# Tuning a nanobody against a protein adenylyltransferase

The target is a protein adenylyltransferase, or possibly one domain of it.

Target sequence: MARIYVDKESIAAFCHKHHIRRLSLFGSVLREDFAPDSDIDVLADFEPGHFPGLFGISRMERELSAILEGRRIDLRTAEDLSRYFRDDVLKEAEVQYAQG

Starting nanobody: QVQLQESGGGLVQAGGSLRLSCTTSGFTSSSYTNSWFRQAPGEEREFVGAISRYGGLTGYADSVEGRFTISRDNAKNTFYLQMNSLKTEDTAVYYCARLGYRSTEVMEPEEYDVWGQGTQVTVSS

Modelled complex:
């Protein structure tokens, strides 16, 4: 389970603003090895035709940081994940937002 | 030891093309945003473009967008700057750099924690 507070209303507003269909947490934020200096690994699935550029991703990481206790955000997409890790990430990921 | 090393600079006529390489060592290149900057004599270092960690998203300065392309080859620990339709004002020393782990300010040179030594690009009329 996530080891930080996640304001679900703030996450939903963020996802709506940025055309994200599904947003999940994965990695150490869900495990016992989560540390005060750990990054928050976030997996985002964007609406088709709404994939952000590099500057957009950087802006989203700043906005998510503000929502997630000022922590550093590592925002990933499924295409970013290597085929060797993708299945493991998808199995462990904890969904924070999904379009209804 | 974390290192970046540029190569591929040289003299080229206006309208020509040139491809620069940045070979990285001592870190996992795809875990960082990597960028190209350039500096003409008497000028400050100017952002040229960046490639994001992982997925290879790119962003460019307005002055080069549409003419320059950044790519990455993770198997070779190398990223590239393909420069097309070169102009005399593109003459500069080109540097590759790694964005600091905690930084979100992609265009700010002070946010970069590792720099190459630079390679000269000269565009003649």
């Amino acid at each position: 389970m996530a080891r930080i507070y996640v304001d679900k209303e703030s996450i939903a507003a963020f996802c709506h603003k940025h055309h994200i269909r599904r947003l999940s947490l994965f990695g150490s934020v869900l495990r016992e090895d989560f540390a005060p200096d750990s990054d928050i690994d976030v997996l985002a699935d964007f609406e088709p035709g709404h994939f952000p550029g590099l500057f957009g991703i950087s802006r989203m990481e700043r906005e998510l940081s503000a929502i997630l206790e000022g922590r550093r955000i590592d925002l990933r997409t499924a295409e970013d994940l290597s085929r060797y890790f993708r299945d493991d990430v998808l199995k462990e990921a904890e969904v924070q937002y999904a379009q209804g | 030891q974390v290192q970046l090393q540029e190569s591929g600079g040289g003299l080229v006529q206006a309208g020509g093309s040139l491809r620069l390489s940045c070979t990285t060592s001592g870190f996992t290149s795809s875990s960082y945003t990597n960028s190209w900057f350039r500096q003409a004599p008497g000028e400050e270092r100017e952002f040229v473009g960046a490639i994001s960690r992982y997925g290879g998203l790119t962003g460019y300065a307005d002055s080069v967008e549409g003419r320059f392309t950044i790519s990455r080859d993770n198997a070779k620990n190398t990223f590239y700057l393909q420069m097309n339709s070169l102009k005399t004002e593109d003459t500069a020393v080109y540097y590759c750099a790694r964005l600091g782990y905690r930084s979100t300010e992609v265009m700010e040179p002070e946010e970069y924690d590792v720099w190459g030594q630079g390679t000269q690009v000269t565009v003649s009329s």

The target's site includes hydrophobic Leu54 and Phe55, helical Glu61 and Arg62, a strand bearing Asp74 and Arg76, and loop residues Asp37, Asp39 and Arg72. Numbering runs sequentially along each chain, not by an antibody scheme.

All structures and binding outcomes here are computed, not measured. Each mutant is built on and compared with the reference, the best design so far.

## L57K

Q: What does L57K do to binding?

A: It impairs predicted binding. Leu57 in CDR2 rests on the target's Gly53 and Leu54, whereas the mutant cannot be placed reliably. A charge probably suits this nonpolar patch poorly.

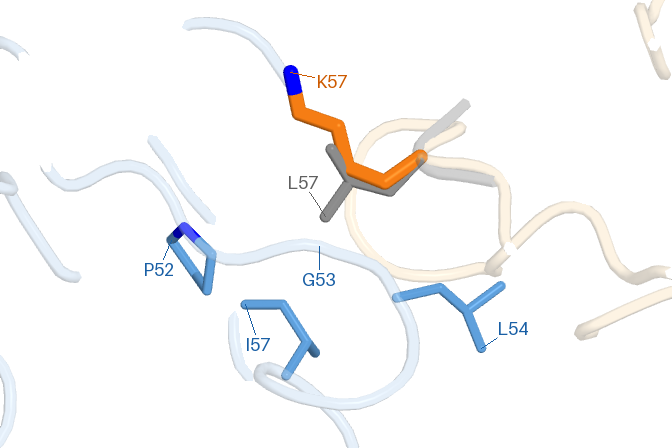
L57K overlaid on the earlier pose, with the old side chain gray, the new one orange, and target residues including Gly53 and Leu54 blue. The close-ups each come from a single predicted structure, whose polar contacts are dashed; a bond that most other predictions lack is treated as absent in the text.

## Y101R and S103D

Q: Are Y101R and S103D likely to hurt the interaction?

A: Yes, they are predicted to hurt it. In CDR3, Tyr101 hydrogen-bonds to the target's Asp39 and, through its backbone, Arg72, while Ser103 has no stable partner. The mutant's placement is uncertain. Losing tyrosine may matter, but neither change is isolated.

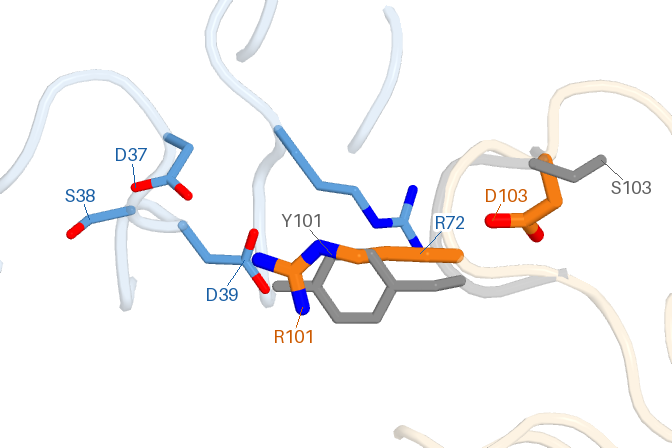
Y101R and S103D overlaid on the earlier pose, near target Asp37, Asp39 and Arg72.

## S52G

Q: What's S52G likely to do to binding?

A: Greatly enhance it, by prediction, and this mutant becomes the reference. Ser52 in CDR2 lies against the target's Leu54, which glycine only grazes. The nanobody shifts, bringing its Tyr54 against the target's Asp74. Removing the side chain may let the loop settle better.

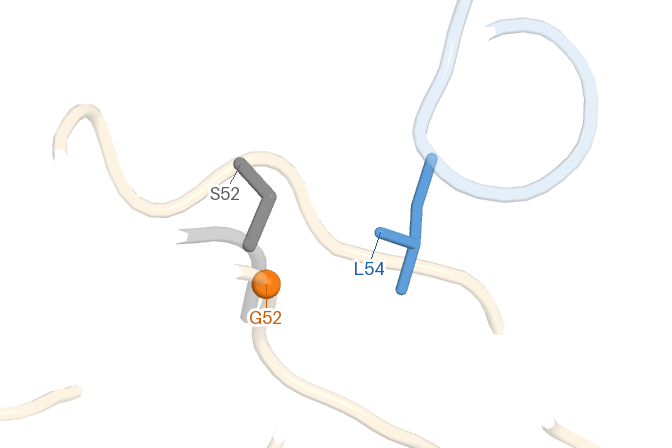
S52G beside target Leu54.

## R102N and T104F

Q: Do R102N and T104F help, hurt, or make no difference?

A: The prediction is roughly neutral, so the reference stays. In CDR3, Arg102 bonds to the target's Asp37 backbone and leans on Arg72, while asparagine scarcely reaches Arg72. Phe104 loses threonine's backbone bond to target Arg62 but covers Glu61, Arg62 and Ser65. Gains and losses may cancel.

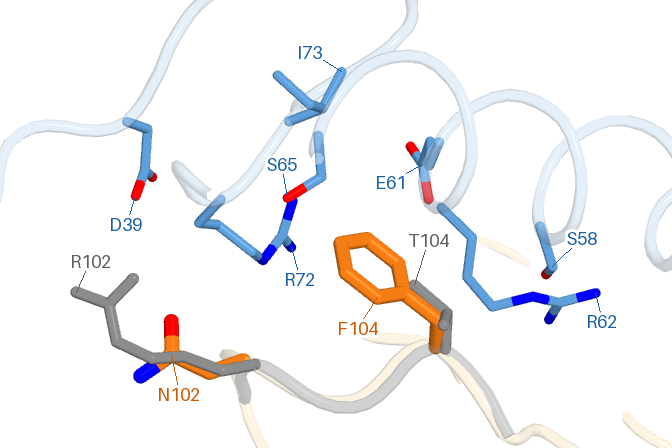
R102N and T104F with target Glu61, Arg62, Ser65 and Arg72.

## A50L and L57D

Q: How do A50L and L57D affect the bound state?

A: The modelled complex is strongly destabilised, with no dependable arrangement. In CDR2, Ala50 skims the target's Leu54, and Leu57 covers Gly53 and Leu54. Added bulk, a carboxylate on a greasy surface, or both could be responsible.

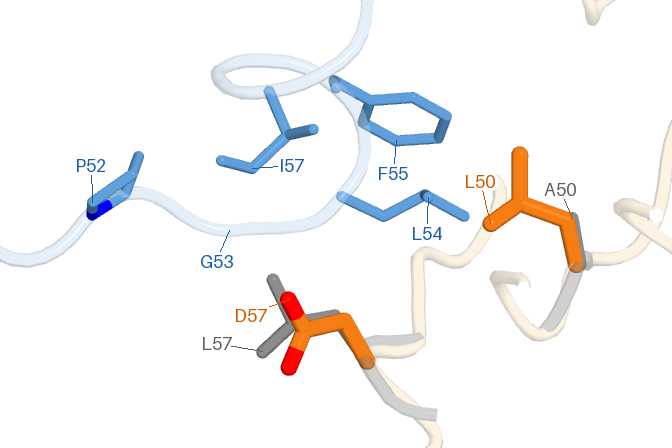
A50L and L57D overlaid on the earlier pose, near target Gly53, Leu54 and Phe55.

## Y54W and V106W

Q: Is binding enhanced by Y54W and V106W?

A: No, predicted binding falls sharply. Tyr54 in CDR2 hydrogen-bonds to the target's Asp74 and rests on Asp74 and Arg76, while Val106 in CDR3 meets target Phe55. The mutant has no clear placement, perhaps because one or both tryptophans are too large.

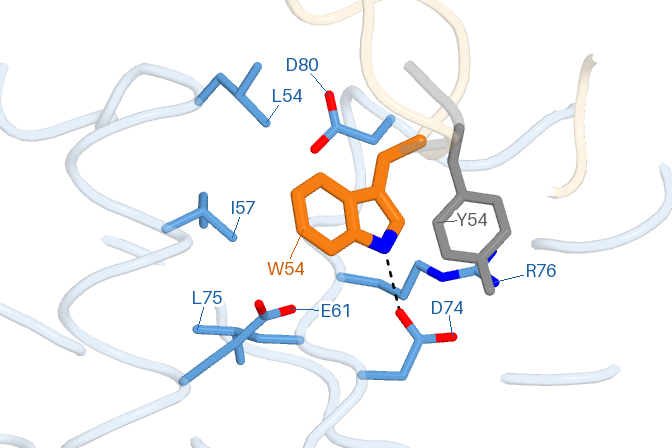
Y54W near target Asp74, Arg76 and Asp80.

## Y54H and E105Y

Q: What do Y54H and E105Y do to binding?

A: They enhance predicted binding, and both enter the reference. His54 stays against the target's Arg76 but loses tyrosine's Asp74 contacts. In CDR3, Tyr105 replaces a salt bridge to target Arg62 with packing. Aromatic rings pair well with arginine, though either change could supply the gain.

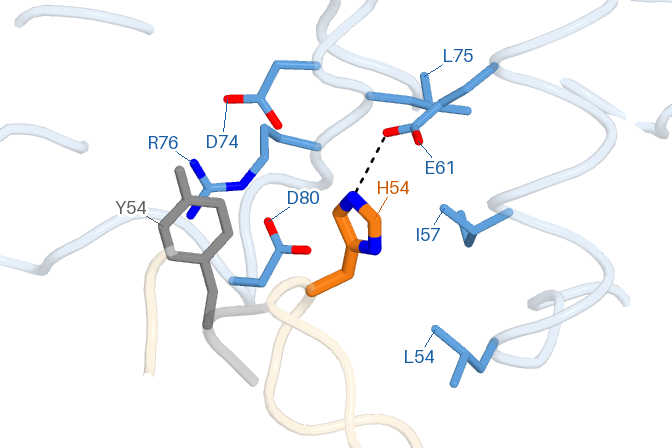
Y54H near target Asp74 and Arg76, with the old binder overlaid on the new pose.

## H54L

Q: Is H54L likely to hurt the interaction?

A: Yes, a large loss is predicted. His54 lies against the target's Arg76, and with leucine no convincing complex emerges. This charged stretch of the target seems to prefer a polar ring to an aliphatic side chain.

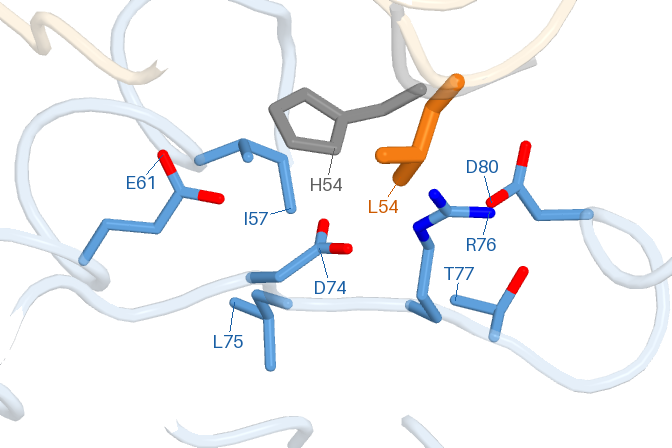
H54L near target Asp74, Arg76 and Asp80.

## G55K and Y105Q

Q: What are G55K and Y105Q likely to do to binding?

A: They are expected to diminish it. Lys55 in CDR2 only brushes the target's Glu79 and Asp80, adding little over glycine, and Gln105 still meets target Arg62. The binder's His54 gains a bond to the target's Leu75 backbone, but its Arg53 now lies near target Arg76. That repulsion or the lost ring may explain the decline.

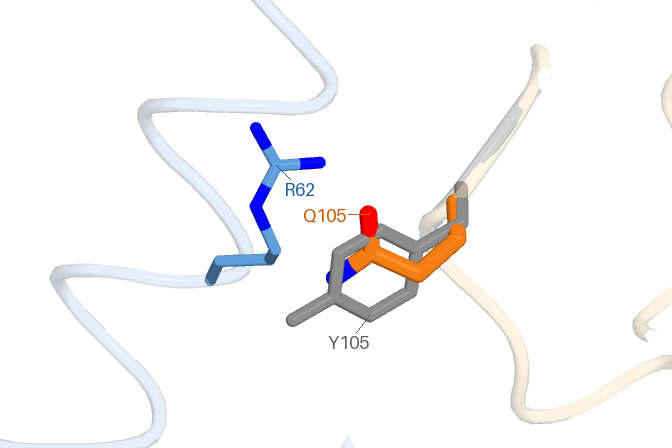
Y105Q beside target Arg62.

## I51Y and R53N

Q: How do I51Y and R53N rate: helpful, harmful or neutral?

A: Very harmful, by prediction. In CDR2, Tyr51 loses isoleucine's faint contact with target Leu54. Asn53 gives up salt bridges to the target's Glu61 and Asp74, bonding instead to Arg76 through its own backbone.

Although His54 gains a bond to the target's Leu75 backbone, CDR3 loses contacts with target Asp37, Asp39 and Phe55. The missing positive charge is a plausible cause, but Tyr51 may contribute.

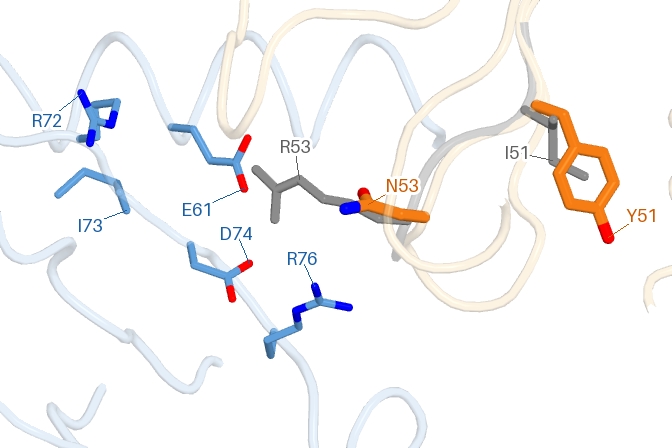
I51Y and R53N with target Glu61, Asp74 and Arg76.

## Y101H

Q: How would you characterise the impact of Y101H on the bound state?

A: It is predicted to be destabilised. His101 still rests on and bonds to the target's Arg72, but lacks tyrosine's bond to Asp39 and its backbone bond to Arg72. Neighbouring Arg102 also releases the target's Asp37 backbone. Histidine may be too short to bridge these loops.

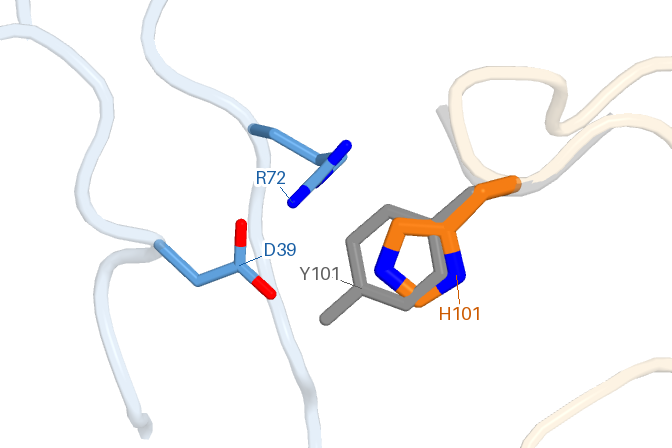
Y101H with target Asp39 and Arg72.

## Y105E and V106T

Q: Is binding enhanced by Y105E and V106T?

A: No, computed binding is diminished. Glu105 hardly reaches the target's Arg62, where tyrosine sits snugly, and Thr106 brings a polar group to valine's place on target Phe55. New hydrogen bonds from the binder's His54 and Gly55 to target Leu75 and Asp80 apparently do not compensate.

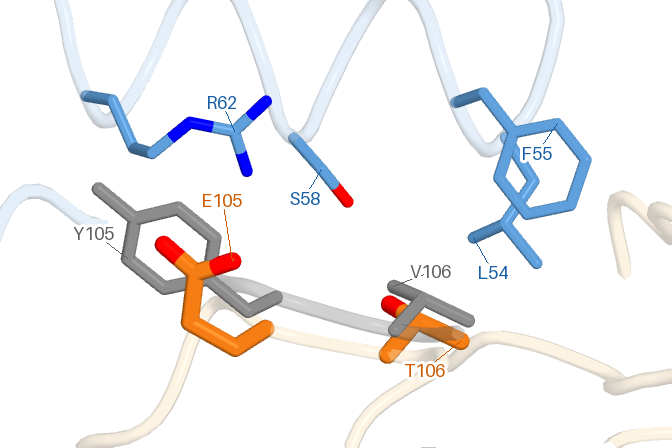
Y105E and V106T with target Phe55 and Arg62.

## H54Y and L57G

Q: What do H54Y and L57G do to binding?

A: They severely impair predicted binding, leaving the complex poorly defined. Tyrosine replaces the histidine on target Arg76, and glycine removes the side chain covering target Gly53 and Leu54. Lost hydrophobic cover would fit the other results at position 57, though both changes may count.

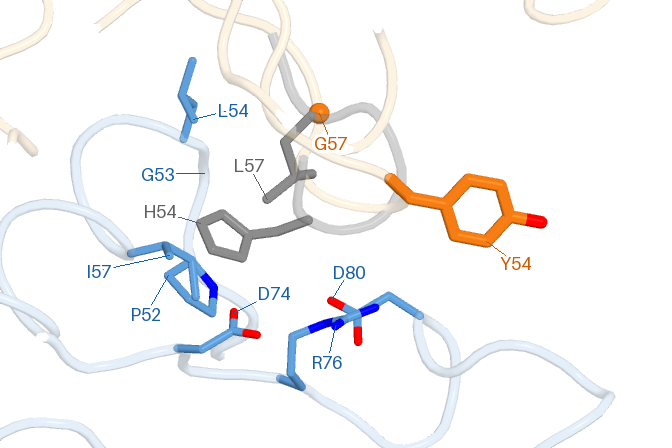
H54Y and L57G overlaid on the earlier pose, near target Gly53, Leu54 and Arg76.

## Y105W and V106L

Q: Are Y105W and V106L likely to hurt the interaction?

A: No, they are predicted to help, and both join the reference. Trp105 keeps the contact with target Arg62, while Leu106 reaches target Leu54 as well as Phe55. A broader ring, a longer hydrophobic side chain, or both may improve the fit.

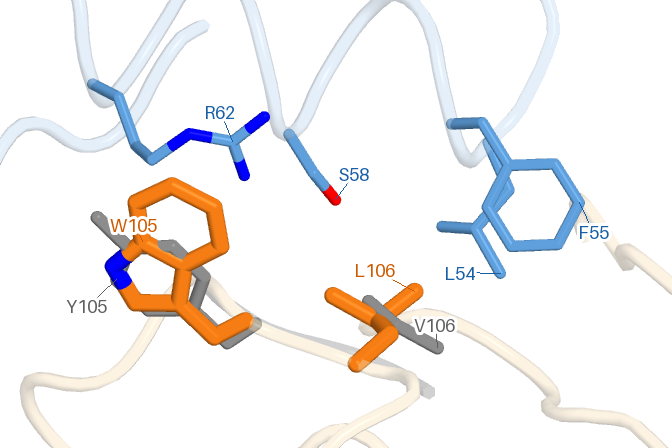
Y105W and V106L with target Leu54, Phe55 and Arg62.

## R53F and R102F

Q: What are R53F and R102F likely to do to binding?

A: A steep drop is expected. Arg53 forms salt bridges with the target's Glu61 and Asp74. Arg102 forms one with target Asp39 and also contacts Asp37 and Arg72. Phenylalanine cannot pair with these acids, which may be why the mutant finds no trustworthy fit.

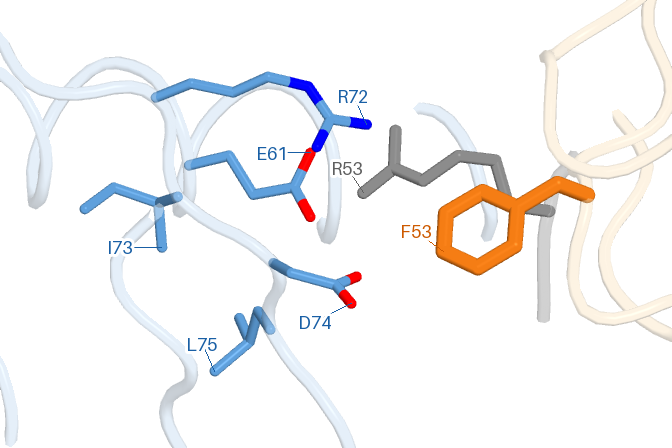
R53F overlaid on the earlier pose, near target Glu61 and Asp74.

## H54Y and T104F

Q: Do H54Y and T104F help, hurt, or make no difference?

A: They hurt predicted binding. His54 now hydrogen-bonds to the target's Asp74 and Arg76 and touches Asp80, whereas tyrosine merely rests on Arg76. Thr104 contacts target Ser58 and Arg62, and phenylalanine adds Glu61, Ser65 and Arg72. Since T104F also appears in a neutral pair, H54Y is the likelier cause, though unproven.

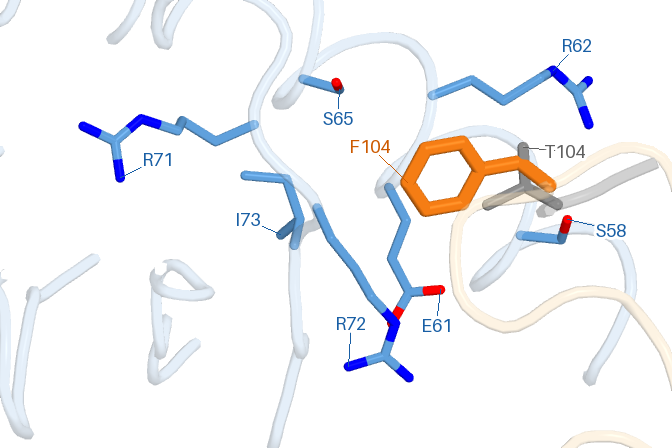
T104F with target Ser58, Glu61, Arg62, Ser65 and Arg72.

## R53E and H54Q

Q: How do R53E and H54Q affect the bound state?

A: The modelled complex is greatly destabilised, and its geometry is unclear. Glu53 would face the target's Glu61 and Asp74, probably turning arginine's attraction into repulsion. Gln54 also removes the ring nestled among target Asp74, Arg76 and Asp80.

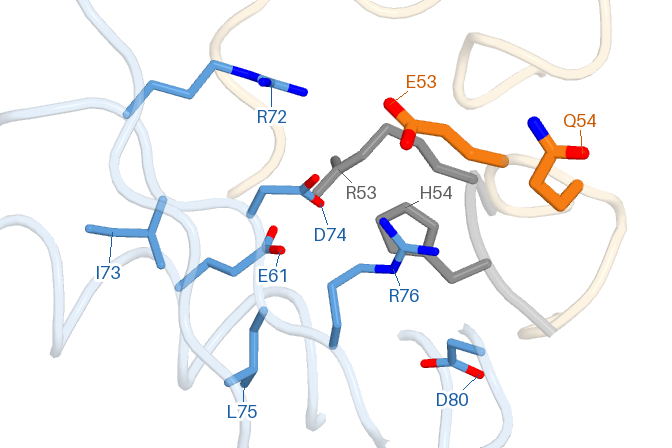
R53E and H54Q overlaid on the earlier pose, near target Glu61, Asp74 and Arg76.

## What this target wants from a binder

The best design carries S52G, Y54H, E105W and V106L, and its predicted binding is far better than the starting nanobody's.

Final sequence: QVQLQESGGGLVQAGGSLRLSCTTSGFTSSSYTNSWFRQAPGEEREFVGAIGRHGGLTGYADSVEGRFTISRDNAKNTFYLQMNSLKTEDTAVYYCARLGYRSTWLMEPEEYDVWGQGTQVTVSS

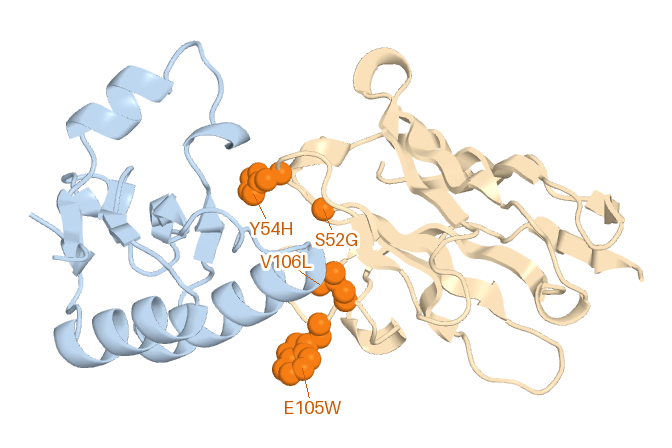
The final complex, with the target pale blue, the binder pale orange, and side chains that differ from the start as orange spheres.

In CDR2, the predictions favor glycine at 52, the only gain traced to a single change. They also favor Arg53 facing the target's Glu61 and Asp74, a compact polar His54 beside target Asp74 and Arg76, and hydrophobic Leu57 on target Leu54.

In CDR3, they favor Tyr101 bridging the target's Asp39 and Arg72. Trp105 on target Arg62 and Leu106 on target Leu54 and Phe55 are favored as a pair. The binder's Phe47 and Met107 also cover Phe55 but are untested, while positions 102 and 104 show some tolerance.

The predictions argue against charging or stripping position 57, replacing Arg53 or Tyr101, and putting leucine at 54. On the evidence of paired changes only, they also disfavor tryptophans at 54 and 106, and polar, nonaromatic side chains at 105 and 106.